# Mutating a nanobody against an ABM domain-containing protein

The target is an ABM domain-containing protein from Actinomycetes.

Target sequence: MTPVSLTGRLVCATRADADLVEQLLPDHIALTRAEPGCLSFAVTRRIDEPLVWDVDELFDGEGSFRAHQARVAASEWGRRTAAIRRDYVVVGLG

Starting nanobody, numbered sequentially like the target: QVQLVETGGGLVQPGGSLRLSCTASGFTFSDYAMTWYRQAPGKQRELVAVIASRGDYTNYTDSVRGRFTISRDNTKNMVYLQMNSLKPEDTAVYYCNVNSRRSWGQGTQVTVSS

All structures and outcomes here come from computational prediction, and none is measured in an experiment.

1. The binder's N99, in CDR3, hydrogen-bonds to target S5, D56 and the E57 backbone, and rests against L58. Does N99→F give better predicted affinity than the starting design has?

Result: No, poorer. The ring lies against target P3, S5 and L58 but cannot make asparagine's hydrogen bonds. Either its bulk or the lost bonds could be responsible.

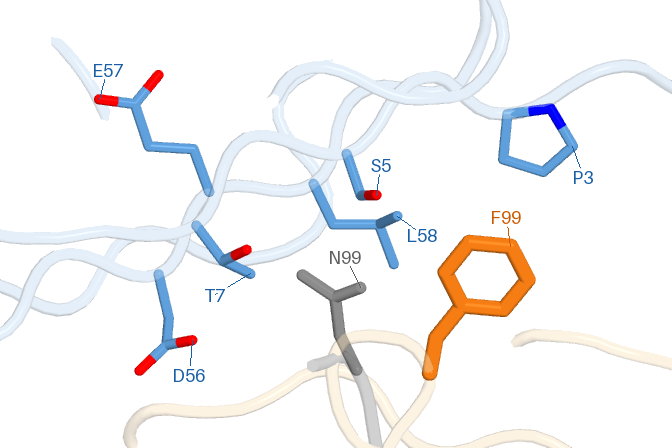
N99→F near target S5, D56 and L58, with the old side chain gray, the new one orange and target residues blue. These views use one predicted model apiece and draw its polar contacts as dashes; the text follows the consensus of the predictions, so the two can differ.

2. The mutation N99→G removes that same hydrogen-bonding side chain altogether. How does this variant fare against the starting design?

Result: It is predicted to fare better and becomes the working design. G99 only grazes the target, but neighboring S100 gains a hydrogen bond to the target's E57 backbone. Glycine may let the loop settle more favorably, which points to bulk as phenylalanine's problem.

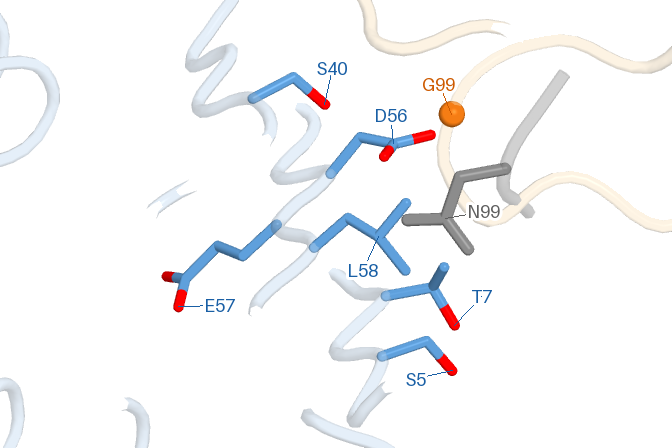
N99→G near target S5, D56, E57 and L58.

3. G99 lightly brushes target S40, D56 and L58. Would G99→H be preferred over the working design?

Result: No, the working design is predicted to bind far better. Histidine meets target L58, but binder S100 loses backbone hydrogen bonds involving target D56 and E57. A ring here seems to push the loop away from its partners.

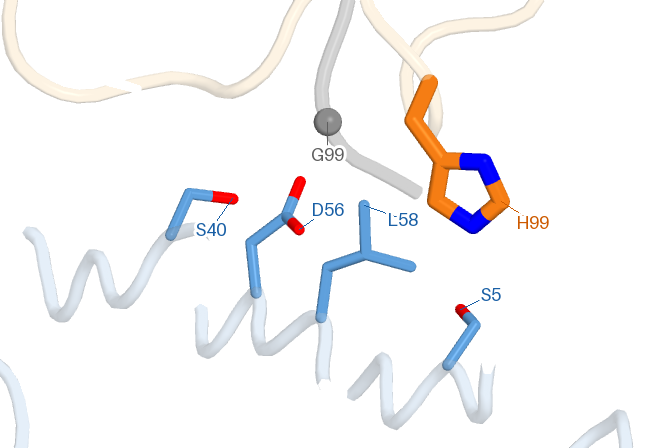
G99→H near target S40, D56 and L58.

4. R101, also in CDR3, makes only glancing contact with target D56. Does R101→G improve predicted affinity over the working design?

Result: No, it lowers it. Glycine keeps no stable contact with the target. Arginine's positive charge may help near the acidic D56 even without a salt bridge.

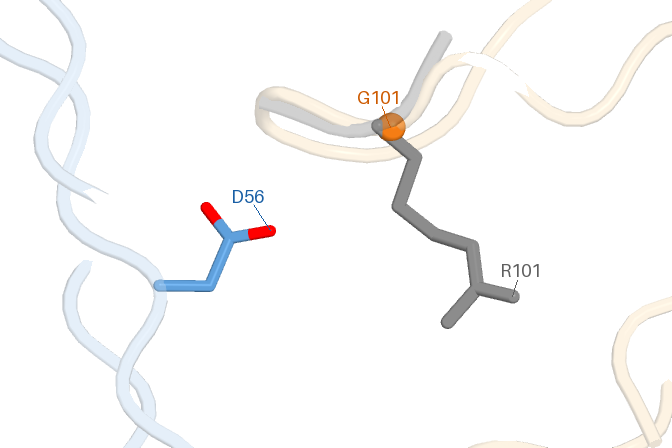
R101→G near target D56.

5. A33, in CDR1, sits against target L39 and hydrogen-bonds through its backbone to S40, while binder R101 skims target D56. How does a variant with both A33→N and R101→T compare with the working design?

Result: It fares far worse in the prediction, with no reliable binding arrangement. Crowding at 33 and lost charge at 101 are both plausible, but this pair cannot separate them.

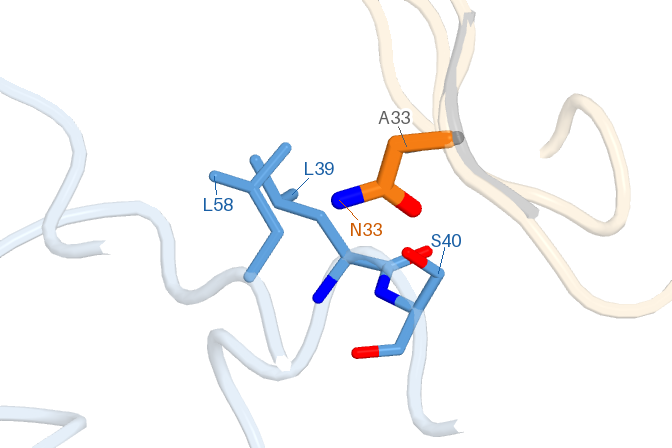
A33→N near target L39, S40 and L58, with the variant laid onto the earlier design's pose.

6. D31, in CDR1, forms a salt bridge with target R33, and A52, in CDR2, touches target L39. Would D31→I together with A52→V be preferred over the working design?

Result: No, the working design is expected to bind far better. The variant cannot be placed on the target with confidence. It removes a charge and enlarges a small contact residue, and either could matter.

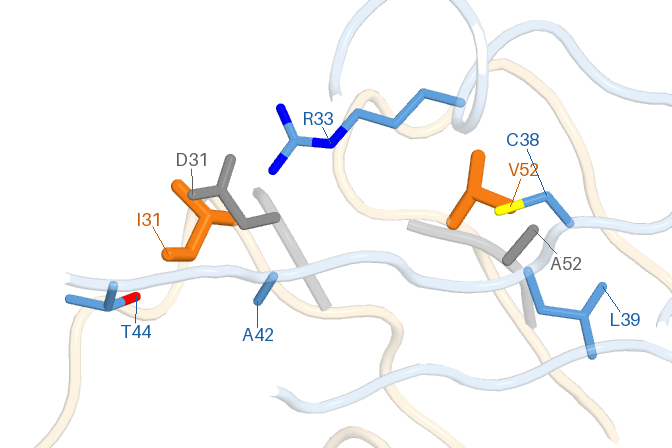
D31→I and A52→V near target R33, C38 and L39.

7. S100, in CDR3, touches target S5 and hydrogen-bonds to D56 and the E57 backbone. Does S100→Y give better predicted affinity than the working design has?

Result: No, far poorer. Tyrosine leans on target L58 and keeps none of those hydrogen bonds. The ring is probably too large for the loop to stay close to this target strand.

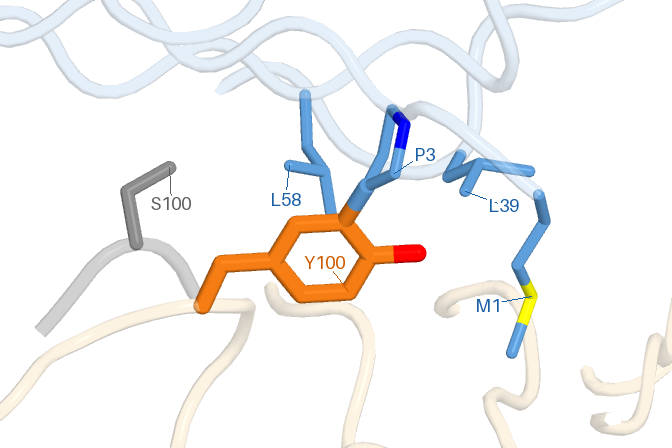
S100→Y near target P3, L39 and L58, with the old binder laid onto the new pose.

8. R101→L swaps the arginine at the fringe of target D56 for a hydrophobic side chain. How does it fare against the working design?

Result: It is predicted to fare far worse. Leucine brushes D56 much as arginine does, so the contacts do not explain the drop. Lost charge or altered loop preferences may contribute.

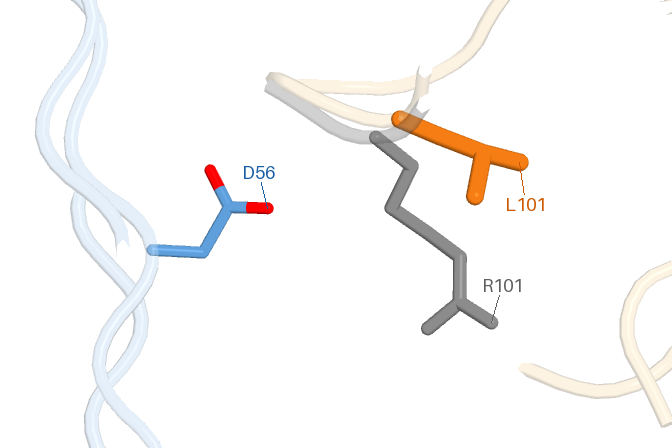
R101→L near target D56.

9. The binder's A52 offers just a methyl side chain to target L39. Would A52→I be preferred over the working design?

Result: No, predicted binding is far weaker, and no dependable pose emerges. Isoleucine suits a leucine partner chemically, but there is probably too little room for its branched side chain.

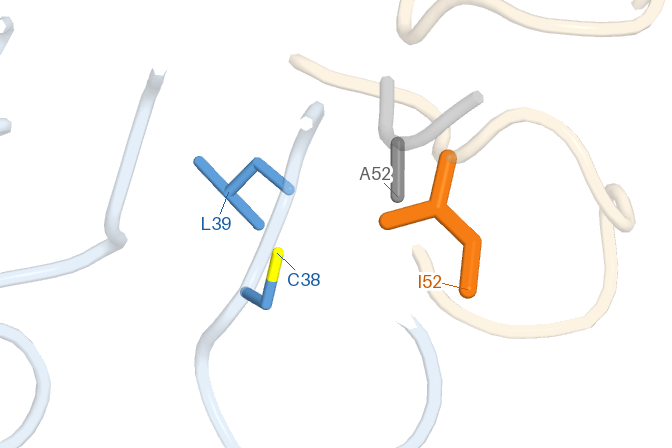
A52→I near target C38 and L39.

10. S53, in CDR2, hydrogen-bonds to the target's L39 backbone and touches S40, while binder R101 grazes target D56. Does S53→W with R101→G improve predicted affinity over the working design?

Result: No, it is about equal, and neither mutation is kept. W53 retains the backbone-to-backbone bond with target L39, and its ring lies against R33 and S40. G101 only skims target D56. Since R101→G alone is worse, tryptophan appears to make up the difference.

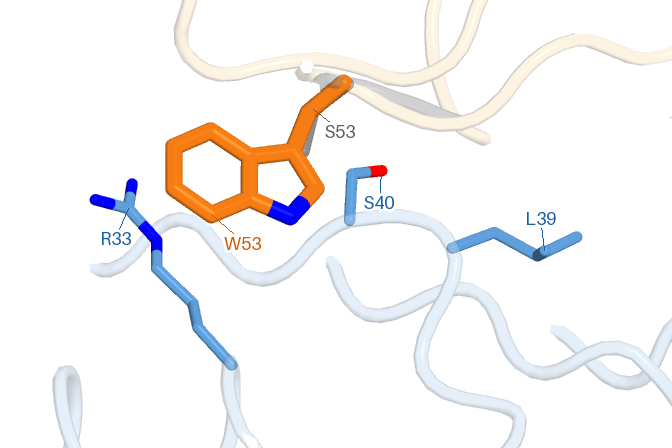
S53→W near target R33, L39 and S40.

11. The binder's D31 pairs its negative charge with target R33. How does D31→H fare against the working design?

Result: It fares worse in the prediction. Histidine makes only faint contacts with target R33, S40, F41 and A42. Being mostly neutral, it probably cannot make up for the lost salt bridge.

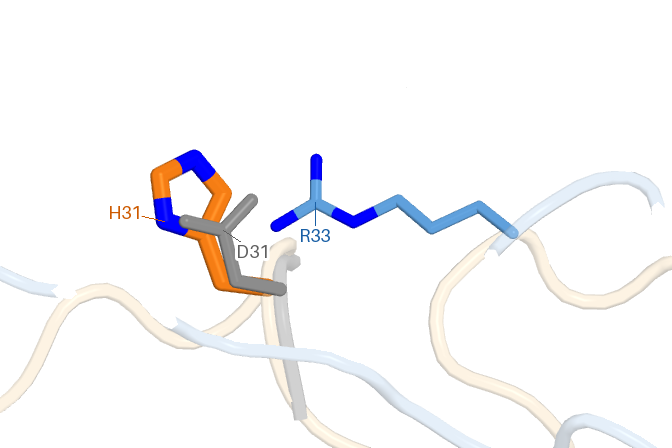
D31→H near target R33.

12. The binder's A33 nestles against target L39, with its backbone bonded to S40. Would A33→V be preferred over the working design?

Result: No, the working design is predicted to bind far better, and the variant finds no convincing placement. Valine branches right beside the backbone, which may prevent the close approach that the hydrogen bond needs.

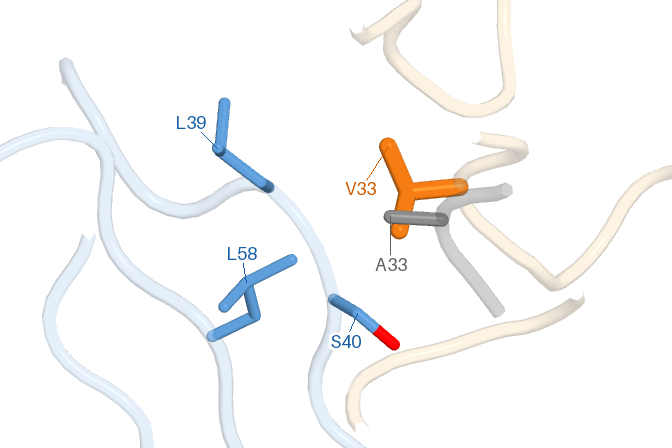
A33→V near target L39, S40 and L58.

13. Y32, in CDR1, lies across target A42 and D56. Does Y32→D give better predicted affinity than the working design has?

Result: No, far poorer. The binder shifts, leaving D32 in marginal contact with target P26 and D27. Binder A33 and S100 lose their hydrogen bonds to target S40 and D56, respectively. Losing the ring probably removes a support, and repulsion from D56 may add to the cost.

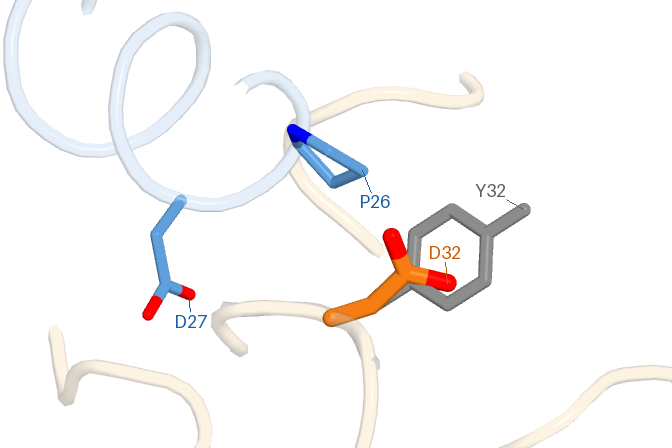
Y32→D near target P26 and D27, with the old binder laid onto the new pose.

14. Y32→I replaces the same ring over target A42 and D56 with an uncharged, branched side chain. How does it compare with the working design?

Result: It is predicted to fare far worse, with no trustworthy pose. Hydrophobicity alone seems insufficient here, suggesting that tyrosine's flat shape, reach or hydroxyl matters.

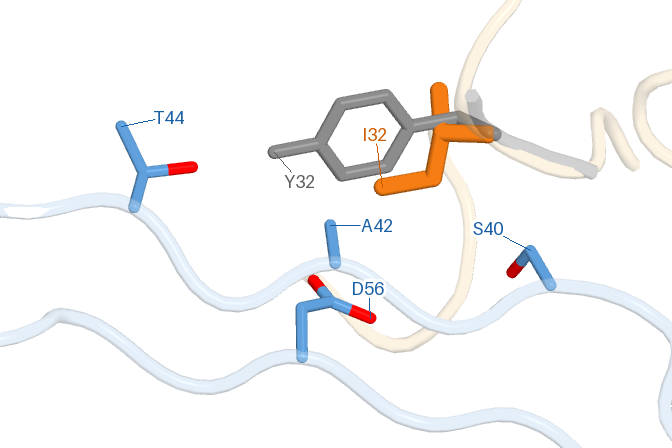
Y32→I near target S40, A42, T44 and D56.

15. R101→N puts a neutral, polar side chain where arginine brushes target D56. Would this variant be preferred over the working design?

Result: No, the working design is expected to bind better. Asparagine makes no lasting target contact. With glycine and leucine also falling short, arginine's charge or length is the likely asset.

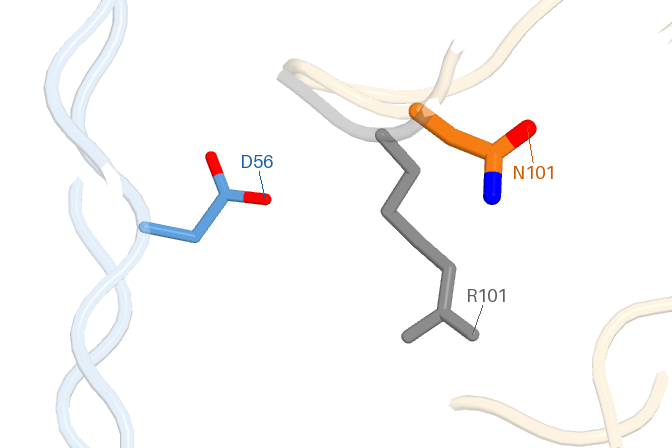
R101→N near target D56.

16. D31→S puts a small hydroxyl-bearing residue in place of the binder's salt bridge partner for target R33. Does it improve predicted affinity over the working design?

Result: No, it lowers it. Serine hydrogen-bonds to R33, but a neutral bond apparently offers less than the pairing of opposite charges.

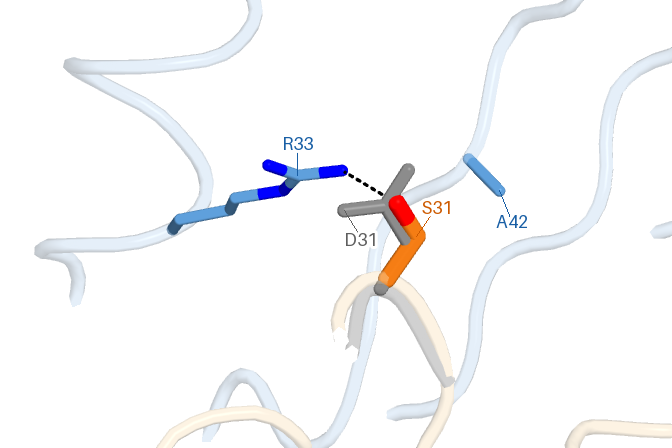
D31→S near target R33 and A42.

17. In CDR2, V50 touches target M1 and L39, while S53 bonds to the target's L39 backbone and rests on S40. How does V50→I with S53→W fare against the working design?

Result: It is predicted to fare better, and both mutations enter the working design. I50 sits against target L39. W53 keeps the backbone-to-backbone bond and covers target R33 and S40, and aromatic rings generally pair well with arginine. Variant 10 suggests that tryptophan helps, but isoleucine's share is unknown.

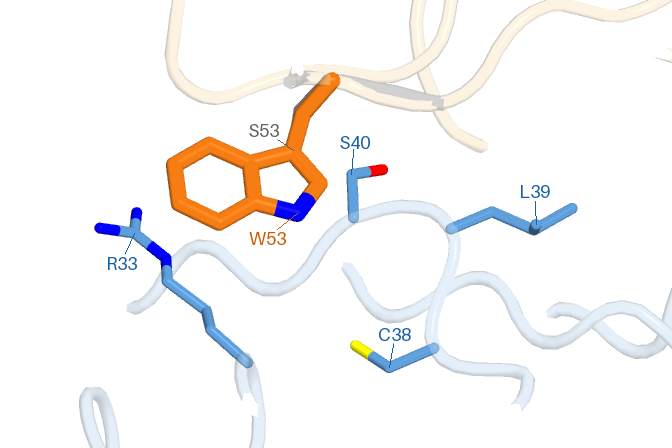
S53→W near target R33, C38, L39 and S40.

18. D31→E lengthens the acidic side chain that pairs with target R33. Would it be preferred over the new working design?

Result: No, neither is predicted to bind better, so D31 stays. Glutamate preserves the salt bridge. Taken with histidine and serine, this suggests that charge matters more here than exact length.

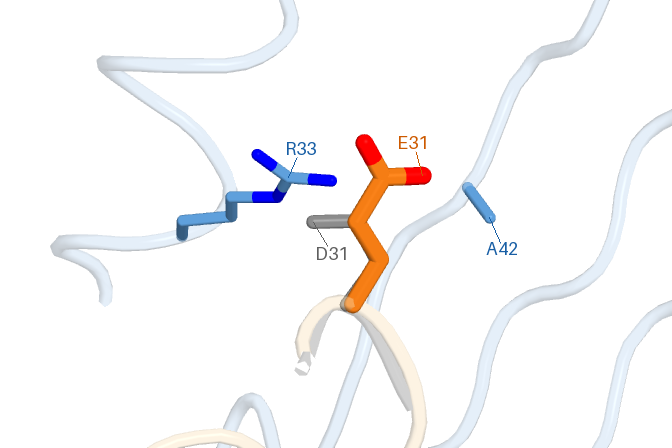
D31→E near target R33 and A42.

19. The binder's S100 bonds to target D56 through its backbone, and to D56 and the E57 backbone through its hydroxyl. Does S100→G give better predicted affinity than the working design has?

Result: Yes, better, and the mutation is kept. Only the backbone bond to D56 remains, so the contacts alone do not explain the gain. A second glycine may let the loop fit the strand with less strain, consistent with tyrosine's poor showing.

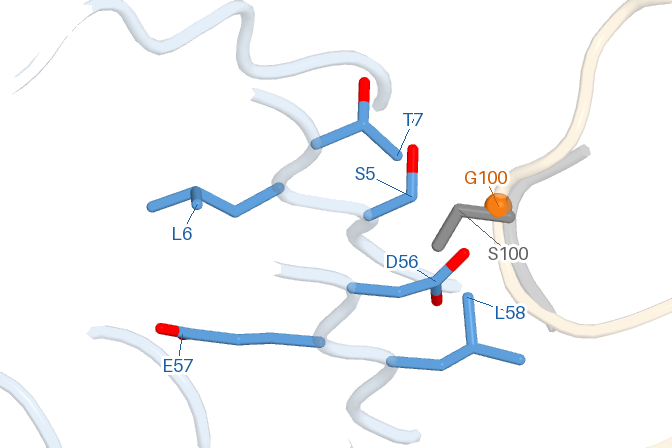
S100→G near target S5, D56, E57 and L58.

The best design overall carries V50→I, S53→W, N99→G and S100→G. It is predicted to bind far better than the starting nanobody, and its interface is modelled with confidence.

Final sequence: QVQLVETGGGLVQPGGSLRLSCTASGFTFSDYAMTWYRQAPGKQRELVAIIAWRGDYTNYTDSVRGRFTISRDNTKNMVYLQMNSLKPEDTAVYYCNVGGRRSWGQGTQVTVSS

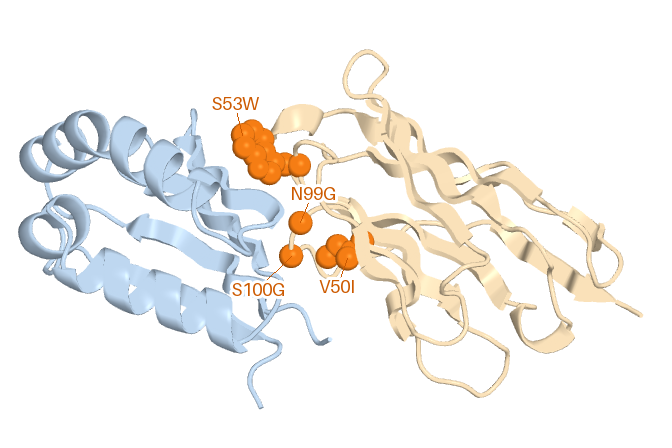
The final complex, with the target pale blue, the binder pale orange and the side chains that differ from the start as orange spheres.

What, then, does this target want from a binder? Around target R33, the predictions favor an acidic residue at binder position 31 and tryptophan at 53. They favor tyrosine at 32, over target A42 and D56. Target L39 is surrounded by binder A33, I50, A52 and Y57, with small side chains preferred at 33 and 52. In the final model, I50 also reaches target P3 and L58. Binder L47 and N59 touch target P3 and M1, respectively, though they, like Y57, remain untested.

Backbone hydrogen bonds from binder positions 33, 53 and 100 hold target S40, L39 and D56, respectively. In CDR3, the predictions favor glycines at 99 and 100, followed by arginine at 101 despite its scant contact. They disfavor rings at 99 or 100, branched side chains at 33 or 52, replacing the tyrosine at 32, and giving up the charge at 31 or 101.